The target is a bacterial arsenate reductase.

Target sequence: MSDIILYHYSRCSKSRAALALLEERGINATVVHYVDTPLNAQQLSALLSKLNLTARQLMRSGESAYSEMGLDNPDLSEAQLIDAMVQAPILMQRPILEVGQRAAIGRPLDNLTELLA

Starting binder sequence: RSFAIIQAELFLSYEPEEFSIQVLREEIEDIEEFLRNARVDPNSPRDQRILRRLRRLLRRHRRRMKRVLRRKAAQ

Predicted starting complex, target first:
Amino acid sequence: MSDIILYHYSRCSKSRAALALLEERGINATVVHYVDTPLNAQQLSALLSKLNLTARQLMRSGESAYSEMGLDNPDLSEAQLIDAMVQAPILMQRPILEVGQRAAIGRPLDNLTELLA
Amino acid sequence: RSFAIIQAELFLSYEPEEFSIQVLREEIEDIEEFLRNARVDPNSPRDQRILRRLRRLLRRHRRRMKRVLRRKAAQ
Repeated sequence: MSDIILYHYSRCSKSRAALALLEERGINATVVHYVDTPLNAQQLSALLSKLNLTARQLMRSGESAYSEMGLDNPDLSEAQLIDAMVQAPILMQRPILEVGQRAAIGRPLDNLTELLA
Repeated sequence: RSFAIIQAELFLSYEPEEFSIQVLREEIEDIEEFLRNARVDPNSPRDQRILRRLRRLLRRHRRRMKRVLRRKAAQ
């Protein structure tokens, strides 16, 4: 069985839509509630590699934590931005579906459909 | 139960007071998009009741957003 992981936040409607998509298709995925159980730096780095994104591209700049932690500073390193998401997991974009060595952000949700195709 | 009805029920799981400003904004946008595009059974009283609840929830979210923005502007 391929490893299928959904990074989920229940208060996000797009994340709930991703969960509903998996349920409708009968896909048995591991659901990671990443705000409650944060990824560590190594896990985030691996996920970024599968997404082919930088940490800054994964971050939600609209969250209050983003401005409160000064994350718009362009001089911050990749490691510093990853550490910020470890400390404030709400900063990470969601939903994310990981299928083996590939991953996609479900914005739009069709990105997940394409990943599962 | 159709995928559209599952999505509608998932929106109904949360009250406006449980959301931060950014989450509430995204929730409003997502409900609006859902209502524009969703295909539900027009002859199902159950489906139509769920849609009425969702429209009522959207009004509550919009009122909550207005209150929050007014308080922030007064600070």

All structures here are computed models, and every binding outcome is a prediction drawn from them rather than a measurement.

The first variant substitutes Val23Ala in the binder's second helix, and predicted affinity rises sharply. Valine rests against the target's Arg11, whereas alanine makes no lasting contact. Elsewhere, binder Glu33 gains a salt bridge to target Lys14, while binder Leu10 and Tyr14 lose some contacts. The contacts alone do not explain so large a gain, though a branched, nonpolar side chain may fit poorly in this polar spot. This variant becomes the best design so far.

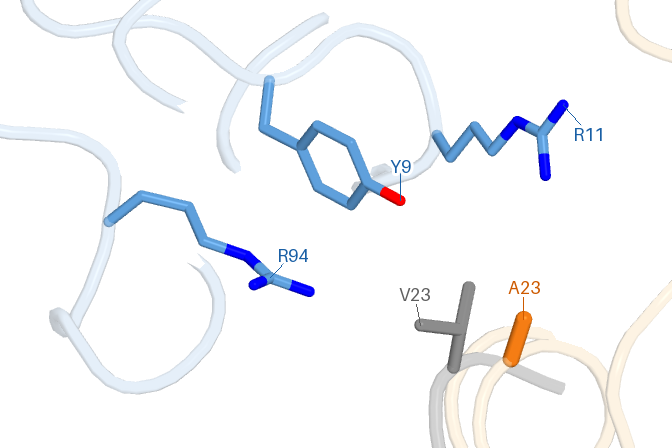
Val23Ala near target Tyr9, Arg11 and Arg94, with the old side chain in gray, the new one in orange and target residues in blue. Throughout, dashed lines are the polar contacts of just the one model drawn; only those that persist from model to model count as bonds in the text.

Combining Phe11Tyr, Glu27Leu and Asp30Tyr makes predicted affinity fall steeply. The model cannot place this binder reliably, so only the old contacts can guide us. Binder Phe11 lies against target Ser13, Glu27 pairs with target Arg16, and Asp30 engages target Ser13 and Lys14. Removing acids that face basic residues is a plausible cause, but the substitutions cannot be judged separately.

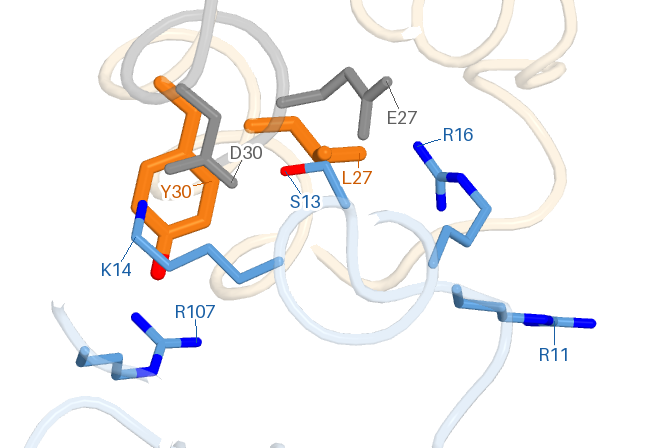
Asp30Tyr and Glu27Leu, laid onto the earlier design's pose, near target Ser13, Lys14 and Arg16.

With Phe19Leu, Gln22Glu and Ala23Glu, predicted affinity increases. Leu19, in the binder's loop, meets target Arg11, which the phenylalanine in the preceding design does not steadily reach. Gln22 only grazes target Gly62, but Glu22 lies against Gly62 and Glu63 and forms a salt bridge with the target's Arg60. Binder Glu23 hydrogen-bonds to target Tyr9 and pairs with Arg11. Added negative charge probably suits this arginine-rich surface, although the credit belongs to the set. All three substitutions are carried forward in the new best design so far.

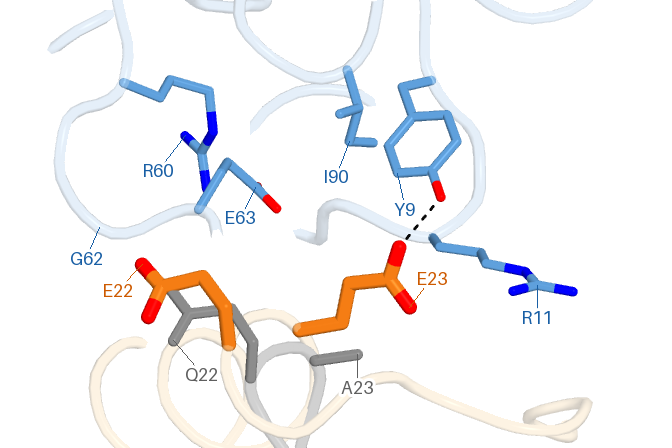
Ala23Glu and Gln22Glu near target Tyr9, Arg11, Arg60, Gly62 and Glu63.

Predicted affinity decreases when Ile5Leu, Leu19Phe and Asp30Asn are made together. Binder position 5 has no stable contact either way, and either residue at 19 touches target Arg11. Asn30 hydrogen-bonds to target Ser13 and Lys14 but, being neutral, cannot keep aspartate's salt bridge to the lysine. That loss may matter, as may the accompanying loss of the pairing between binder Glu26 and target Arg94.

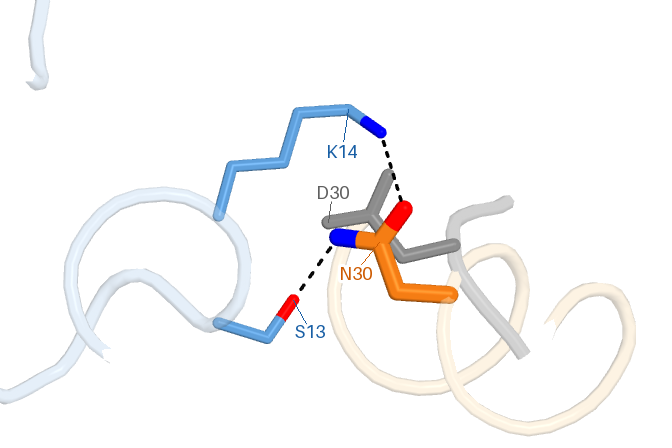
Asp30Asn beside target Ser13 and Lys14.

The next variant carries Ser13Val, Glu22Gln and Glu23Asp, and its predicted affinity falls. Neither residue at binder position 13 holds a contact here. Gln22 hydrogen-bonds to the backbone of target Gly62 but gives up the salt bridge to Arg60. Asp23, a carbon shorter than glutamate, leaves target Tyr9 and Arg11 for Arg60 and Arg94, and comes close to the target's Glu63. Repulsion between those acids may offset the new pairings.

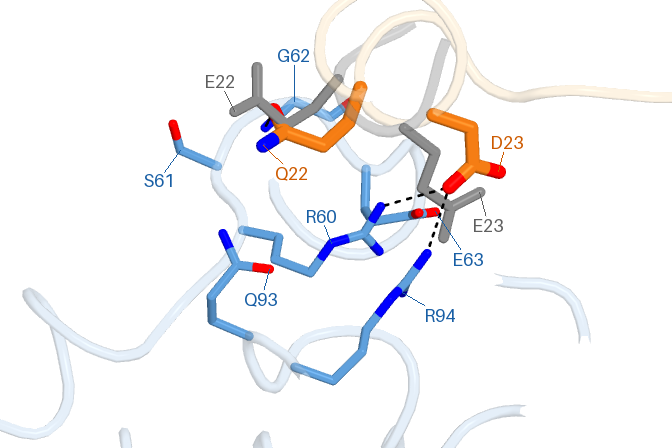
Glu22Gln and Glu23Asp near target Arg60, Gly62, Glu63 and Arg94, with the old binder laid onto the new pose.

Phe3Val, Glu22Pro and Glu26Leu together bring a large decrease in predicted affinity, and no dependable model of the complex emerges. In the best design so far, Phe3 in the binder's first helix covers target Ala20, Leu21, Glu24 and Leu109, while binder Glu26 pairs with target Arg60, Arg94 and Arg107. Valine offers less nonpolar surface, leucine has no charge, and proline both removes the acid at 22 and can disturb a helix. Any of these could contribute.

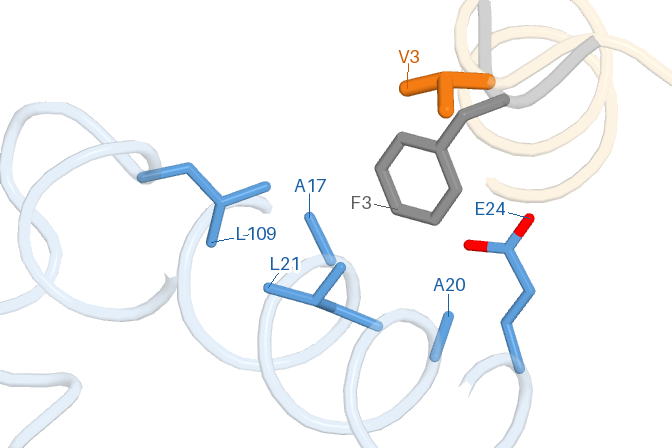
Phe3Val, laid onto the earlier design's pose, near target Ala20, Leu21, Glu24 and Leu109.

Glu33Leu alone lowers predicted affinity. Neither side chain at this second-helix position steadily touches the target in these models, so direct contacts do not explain the result. Elsewhere, binder Glu22 loses its salt bridge to target Arg60, and binder Glu26 its bridge to Arg94. The effect may be indirect, through a shifted pose or weaker overall attraction to a basic surface.

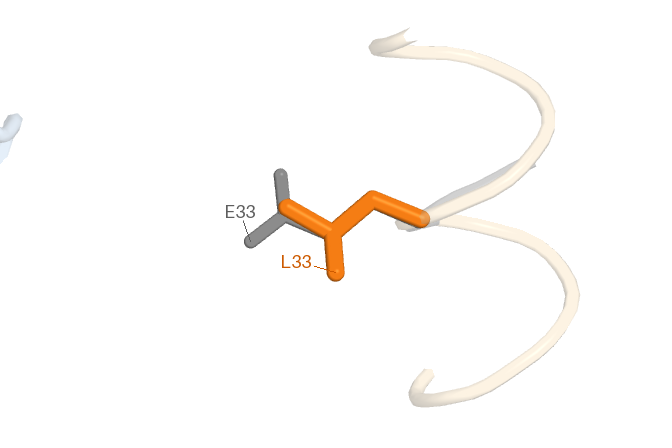
Glu33Leu, with the old binder laid onto the new pose and no target residue close enough to draw.

For Phe11Glu, Glu26Ala and Glu27Ile, predicted affinity falls a long way, and the binder's placement becomes uncertain. The variant removes the ring that sits against target Ser13, the acid among the target's clustered arginines, and the acid facing target Arg16. A new glutamate on the first helix apparently cannot make up for this, which suggests that the location of a charge matters.

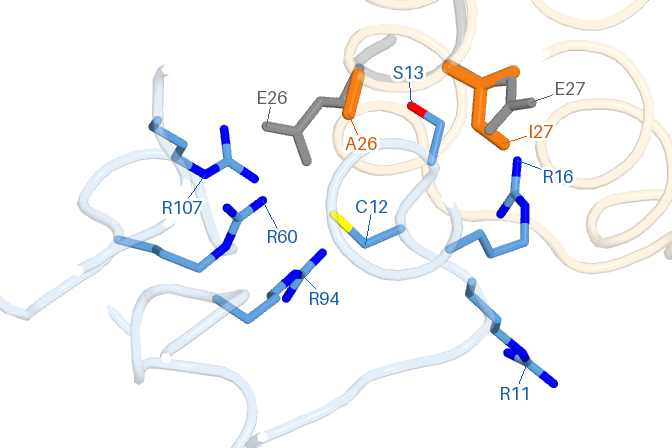
Glu26Ala and Glu27Ile, laid onto the earlier design's pose, near target Arg16, Arg60, Arg94 and Arg107.

A variant with Glu18Asp, Glu22Met and Glu23Asp shows a decrease in predicted affinity. Binder residue 18 keeps its hydrogen bond to target Arg11, as one might expect of a bond made through the backbone. Met22 stays against target Gly62 and Glu63 but cannot form a salt bridge with Arg60. Asp23 pairs with target Arg94, again abandoning Tyr9 and Arg11 and approaching Glu63. Glutamate's reach thus seems useful at 23, although both aspartate variants also alter position 22.

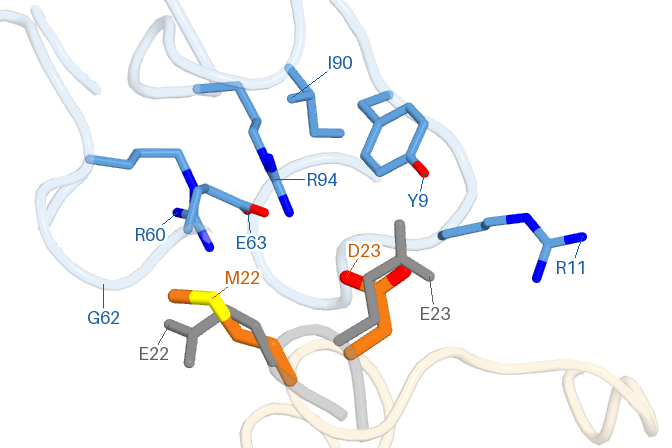
Glu23Asp and Glu22Met near target Tyr9, Arg11, Arg60, Glu63 and Arg94.

When Gln7His is paired with Tyr14His, predicted affinity falls. Gln7, on the binder's first helix, only brushes target Ala17 and Leu109, while His7 settles against Ala17 and Ala20. In the binder's loop, Tyr14 lies against target Arg11 and Arg16; His14 keeps Arg16 but trades Arg11 for Ser10. Tyrosine's larger ring may be the better partner for flat arginine side chains. Binder Glu26 also loses its link to target Arg94.

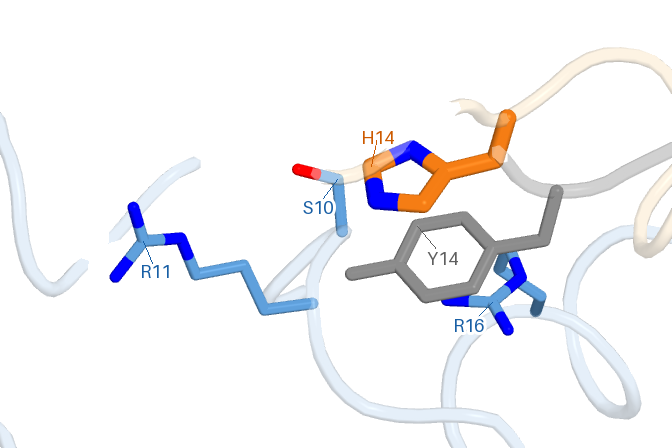
Tyr14His beside target Ser10, Arg11 and Arg16.

Leu10Ala, Glu18Arg and Glu26Asp jointly decrease predicted affinity. Binder residue 10 shifts from target Ala20 to Arg16 and Ala17, and Arg18 retains the backbone hydrogen bond to target Arg11. Asp26 keeps glutamate's salt bridges, so the contacts at that position reveal no defect. Reversing the charge at 18 beside a target arginine could be costly, as could the lost contacts of binder Phe3 with target Ala20 and binder Glu22 with target Arg60 and Gly62.

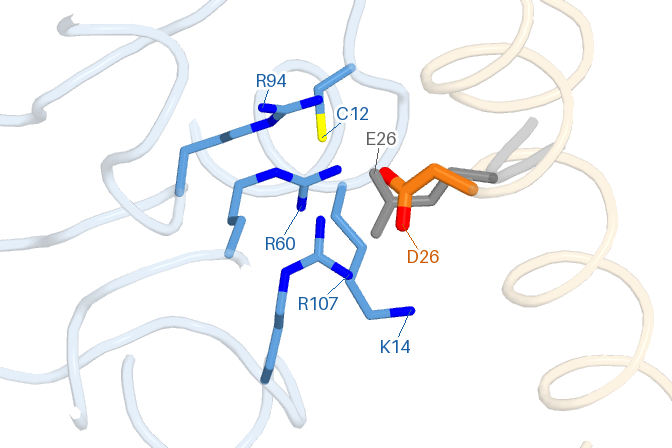
Glu26Asp among target Arg60, Arg94 and Arg107.

With Glu26Leu as the only substitution, predicted affinity falls sharply, and the model finds no trustworthy binding arrangement. Leucine is similar to glutamate in size and is comfortable in a helix, but it cannot pair with target Arg60, Arg94 and Arg107. The likely lesson is that this cluster needs a negative partner. This substitution is also enough by itself to account for the earlier large decrease in the variant that included it.

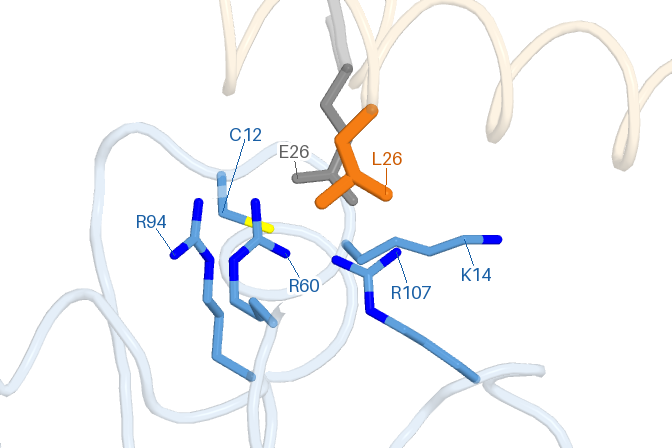
Glu26Leu facing target Arg60, Arg94 and Arg107.

A large decrease in predicted affinity follows Tyr14Asn, Glu18Arg and Glu23Ile, leaving the new contacts unknown because the complex is not reliably modeled. All three of the original binder residues touch target Arg11. The variant takes away a ring, puts a positive charge nearby, and replaces the acid that also bonds to target Tyr9 with a branched hydrocarbon. Together these probably undo the binder's hold on that target loop.

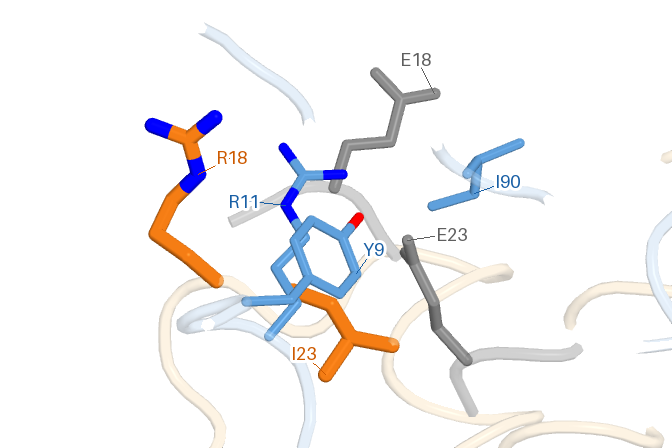
Glu23Ile and Glu18Arg near target Tyr9, Arg11 and Ile90.

Phe11Thr with Tyr14Asp likewise sends predicted affinity steeply down, with no well-defined position for the binder. The lost rings normally cover target Ser13, Arg11 and Arg16. Aspartate might seem a natural partner for arginines, but this pair suggests that small polar side chains cannot replace the broad surface the rings provide.

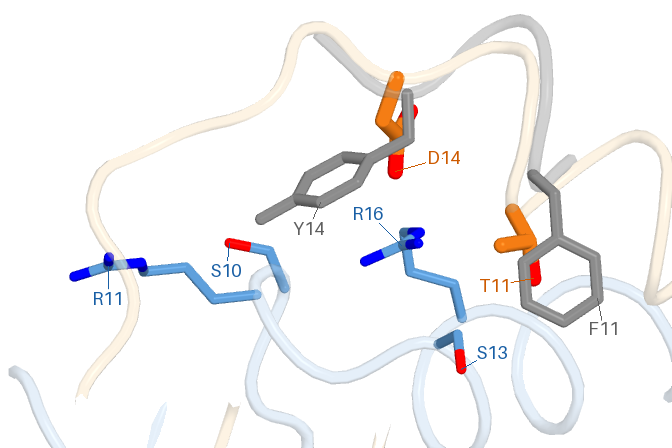
Tyr14Asp and Phe11Thr near target Arg11, Ser13 and Arg16.

On its own, Glu26Gly produces a large fall in predicted affinity, and again the pose is unresolved. Glycine offers nothing to target Arg60, Arg94 and Arg107, and may also loosen the binder's helix. Since bulky leucine and tiny glycine fare alike, the missing carboxylate is the simplest shared explanation.

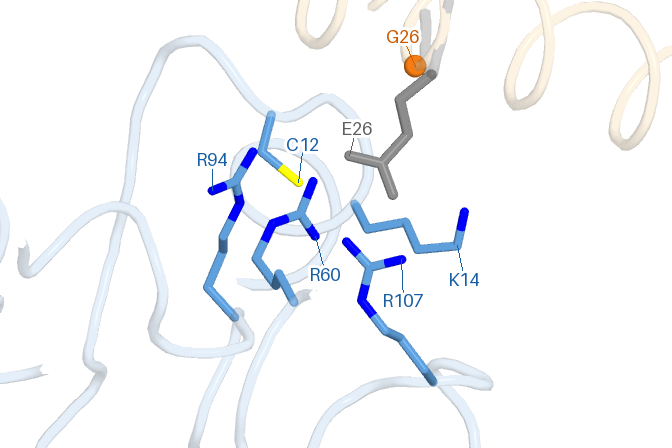
Glu26Gly, laid onto the earlier design's pose, near target Arg60, Arg94 and Arg107.

Predicted affinity decreases greatly with Phe11Tyr, Glu18Lys and Glu26Asp. Binder Tyr11 still touches target Ser13, and Lys18 keeps the backbone bond to target Arg11. This time Asp26 pairs with target Arg60 and Arg94 but misses Arg107 and sits near the like-charged Glu63. Binder Leu19 and Glu22 also lose contacts. Both Asp26 variants put a positive charge at 18, so the shorter acid cannot be blamed alone.

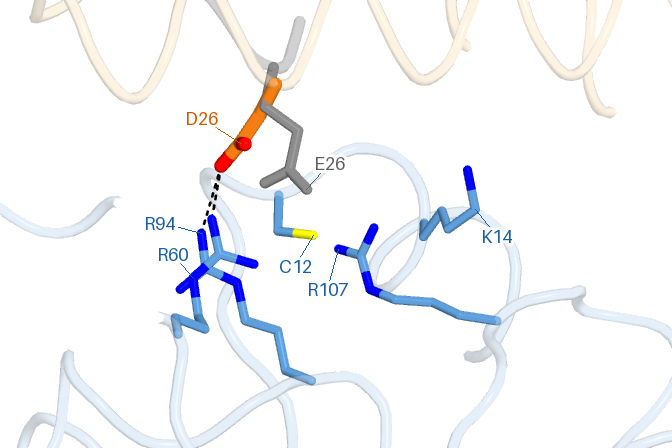
Glu26Asp near target Arg60, Arg94 and Arg107.

The pair Phe3Asp and Glu23Phe gives a steep fall in predicted affinity. Binder Asp3 has no lasting contact with the largely nonpolar patch around target Ala20, Leu21 and Leu109, and its charge is a poor match for the target's nearby Glu24. Binder Phe23 only skims target Arg11, losing the salt bridge and the hydrogen bond to Tyr9. Each site seems to have received the chemistry that suits the other.

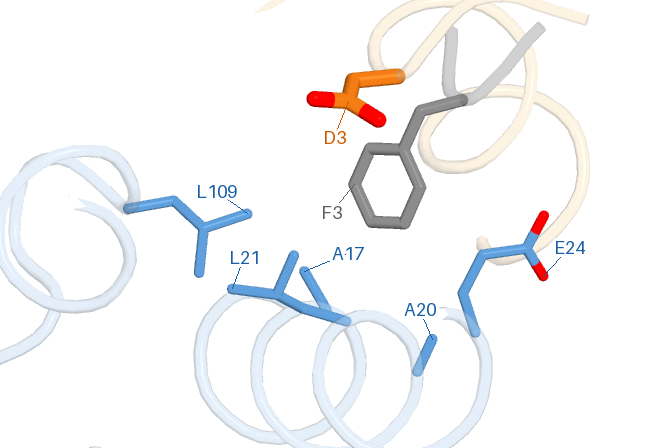
Phe3Asp near target Ala20, Leu21, Glu24 and Leu109.

With Ser13Val and Ala73Met, predicted affinity rises. Val13 in the binder's loop rests against target Arg16, where serine has no stable contact, and binder Leu10 gains a backbone hydrogen bond to Arg16 and contact with Arg16 and Ala17. Position 73, in the third helix, has no steady target contact before or after. Some contacts go, including the salt bridge from binder Glu22 to target Arg60. Closer packing around Arg16 may explain the gain, but valine is not tested alone, and it also appears in an earlier variant whose predicted affinity falls. Both substitutions are kept in the new best design so far.

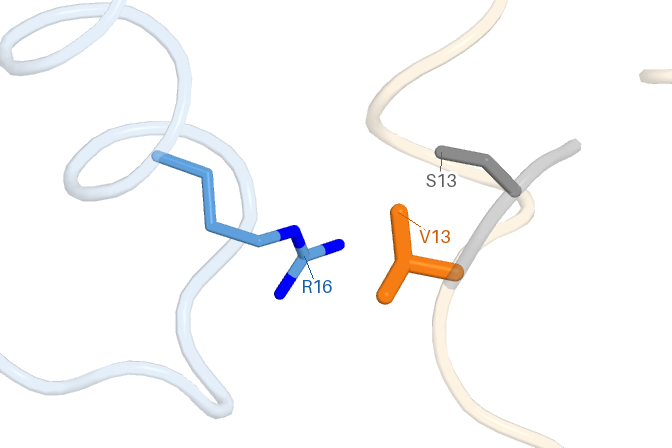
Ser13Val beside target Arg16.

Introducing Glu22Arg into that design decreases predicted affinity. Both side chains lie against target Gly62 and Glu63, so the contacts do not explain the difference. A positive charge may be unwelcome near target Arg60 and the surrounding basic surface, even with the target's Glu63 alongside.

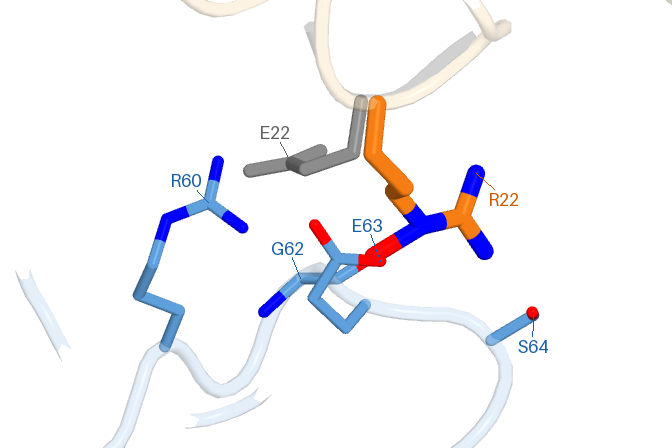
Glu22Arg near target Arg60, Gly62 and Glu63.

The best design overall is therefore the variant that adds Ser13Val and Ala73Met. Relative to the start it carries Ser13Val, Phe19Leu, Gln22Glu, Val23Glu and Ala73Met, its predicted affinity is far higher, and its interface is modeled with confidence.

Final binder sequence: RSFAIIQAELFLVYEPEELSIEELREEIEDIEEFLRNARVDPNSPRDQRILRRLRRLLRRHRRRMKRVLRRKMAQ

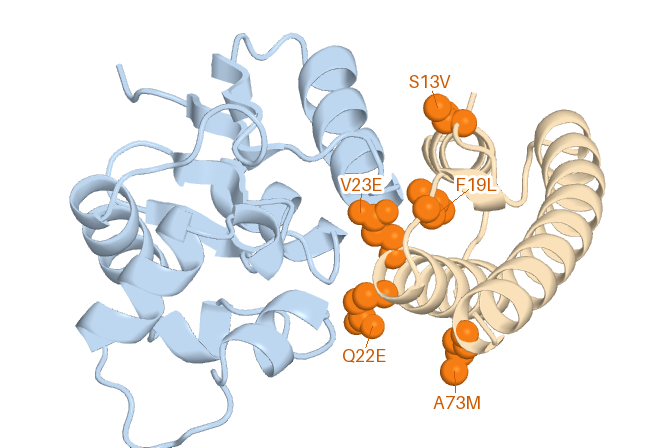
The whole final complex, with the target in pale blue, the binder in pale orange and side chains that differ from the start as orange spheres.

For this target, the predictions favor a binder whose second helix presents acids to the basic surface. The clearest requirement is binder Glu26, facing target Arg60, Arg94 and Arg107. Around it, the models favor Glu22 beside target Gly62 and Glu63, Glu23 reaching target Tyr9, Glu27 bonding to target Ser13, and Asp30 and Glu33 pairing with target Lys14.

On the first helix and the loop, they favor nonpolar and aromatic side chains: Phe3 on target Ala20, Leu21 and Leu109, Phe11 over target Ser13, Leu10 and Val13 against target Arg16, Tyr14 across target Arg11 and Arg16, and Leu19 by target Arg11. Most of these preferences rest on combined substitutions and are less certain than that at 26.

The predictions argue against neutralizing the second helix's acids, placing positive charge at binder position 18 or 22, putting aspartate or a branched or bulky nonpolar residue at 23, and exchanging the rings at 3, 11 and 14 for smaller side chains.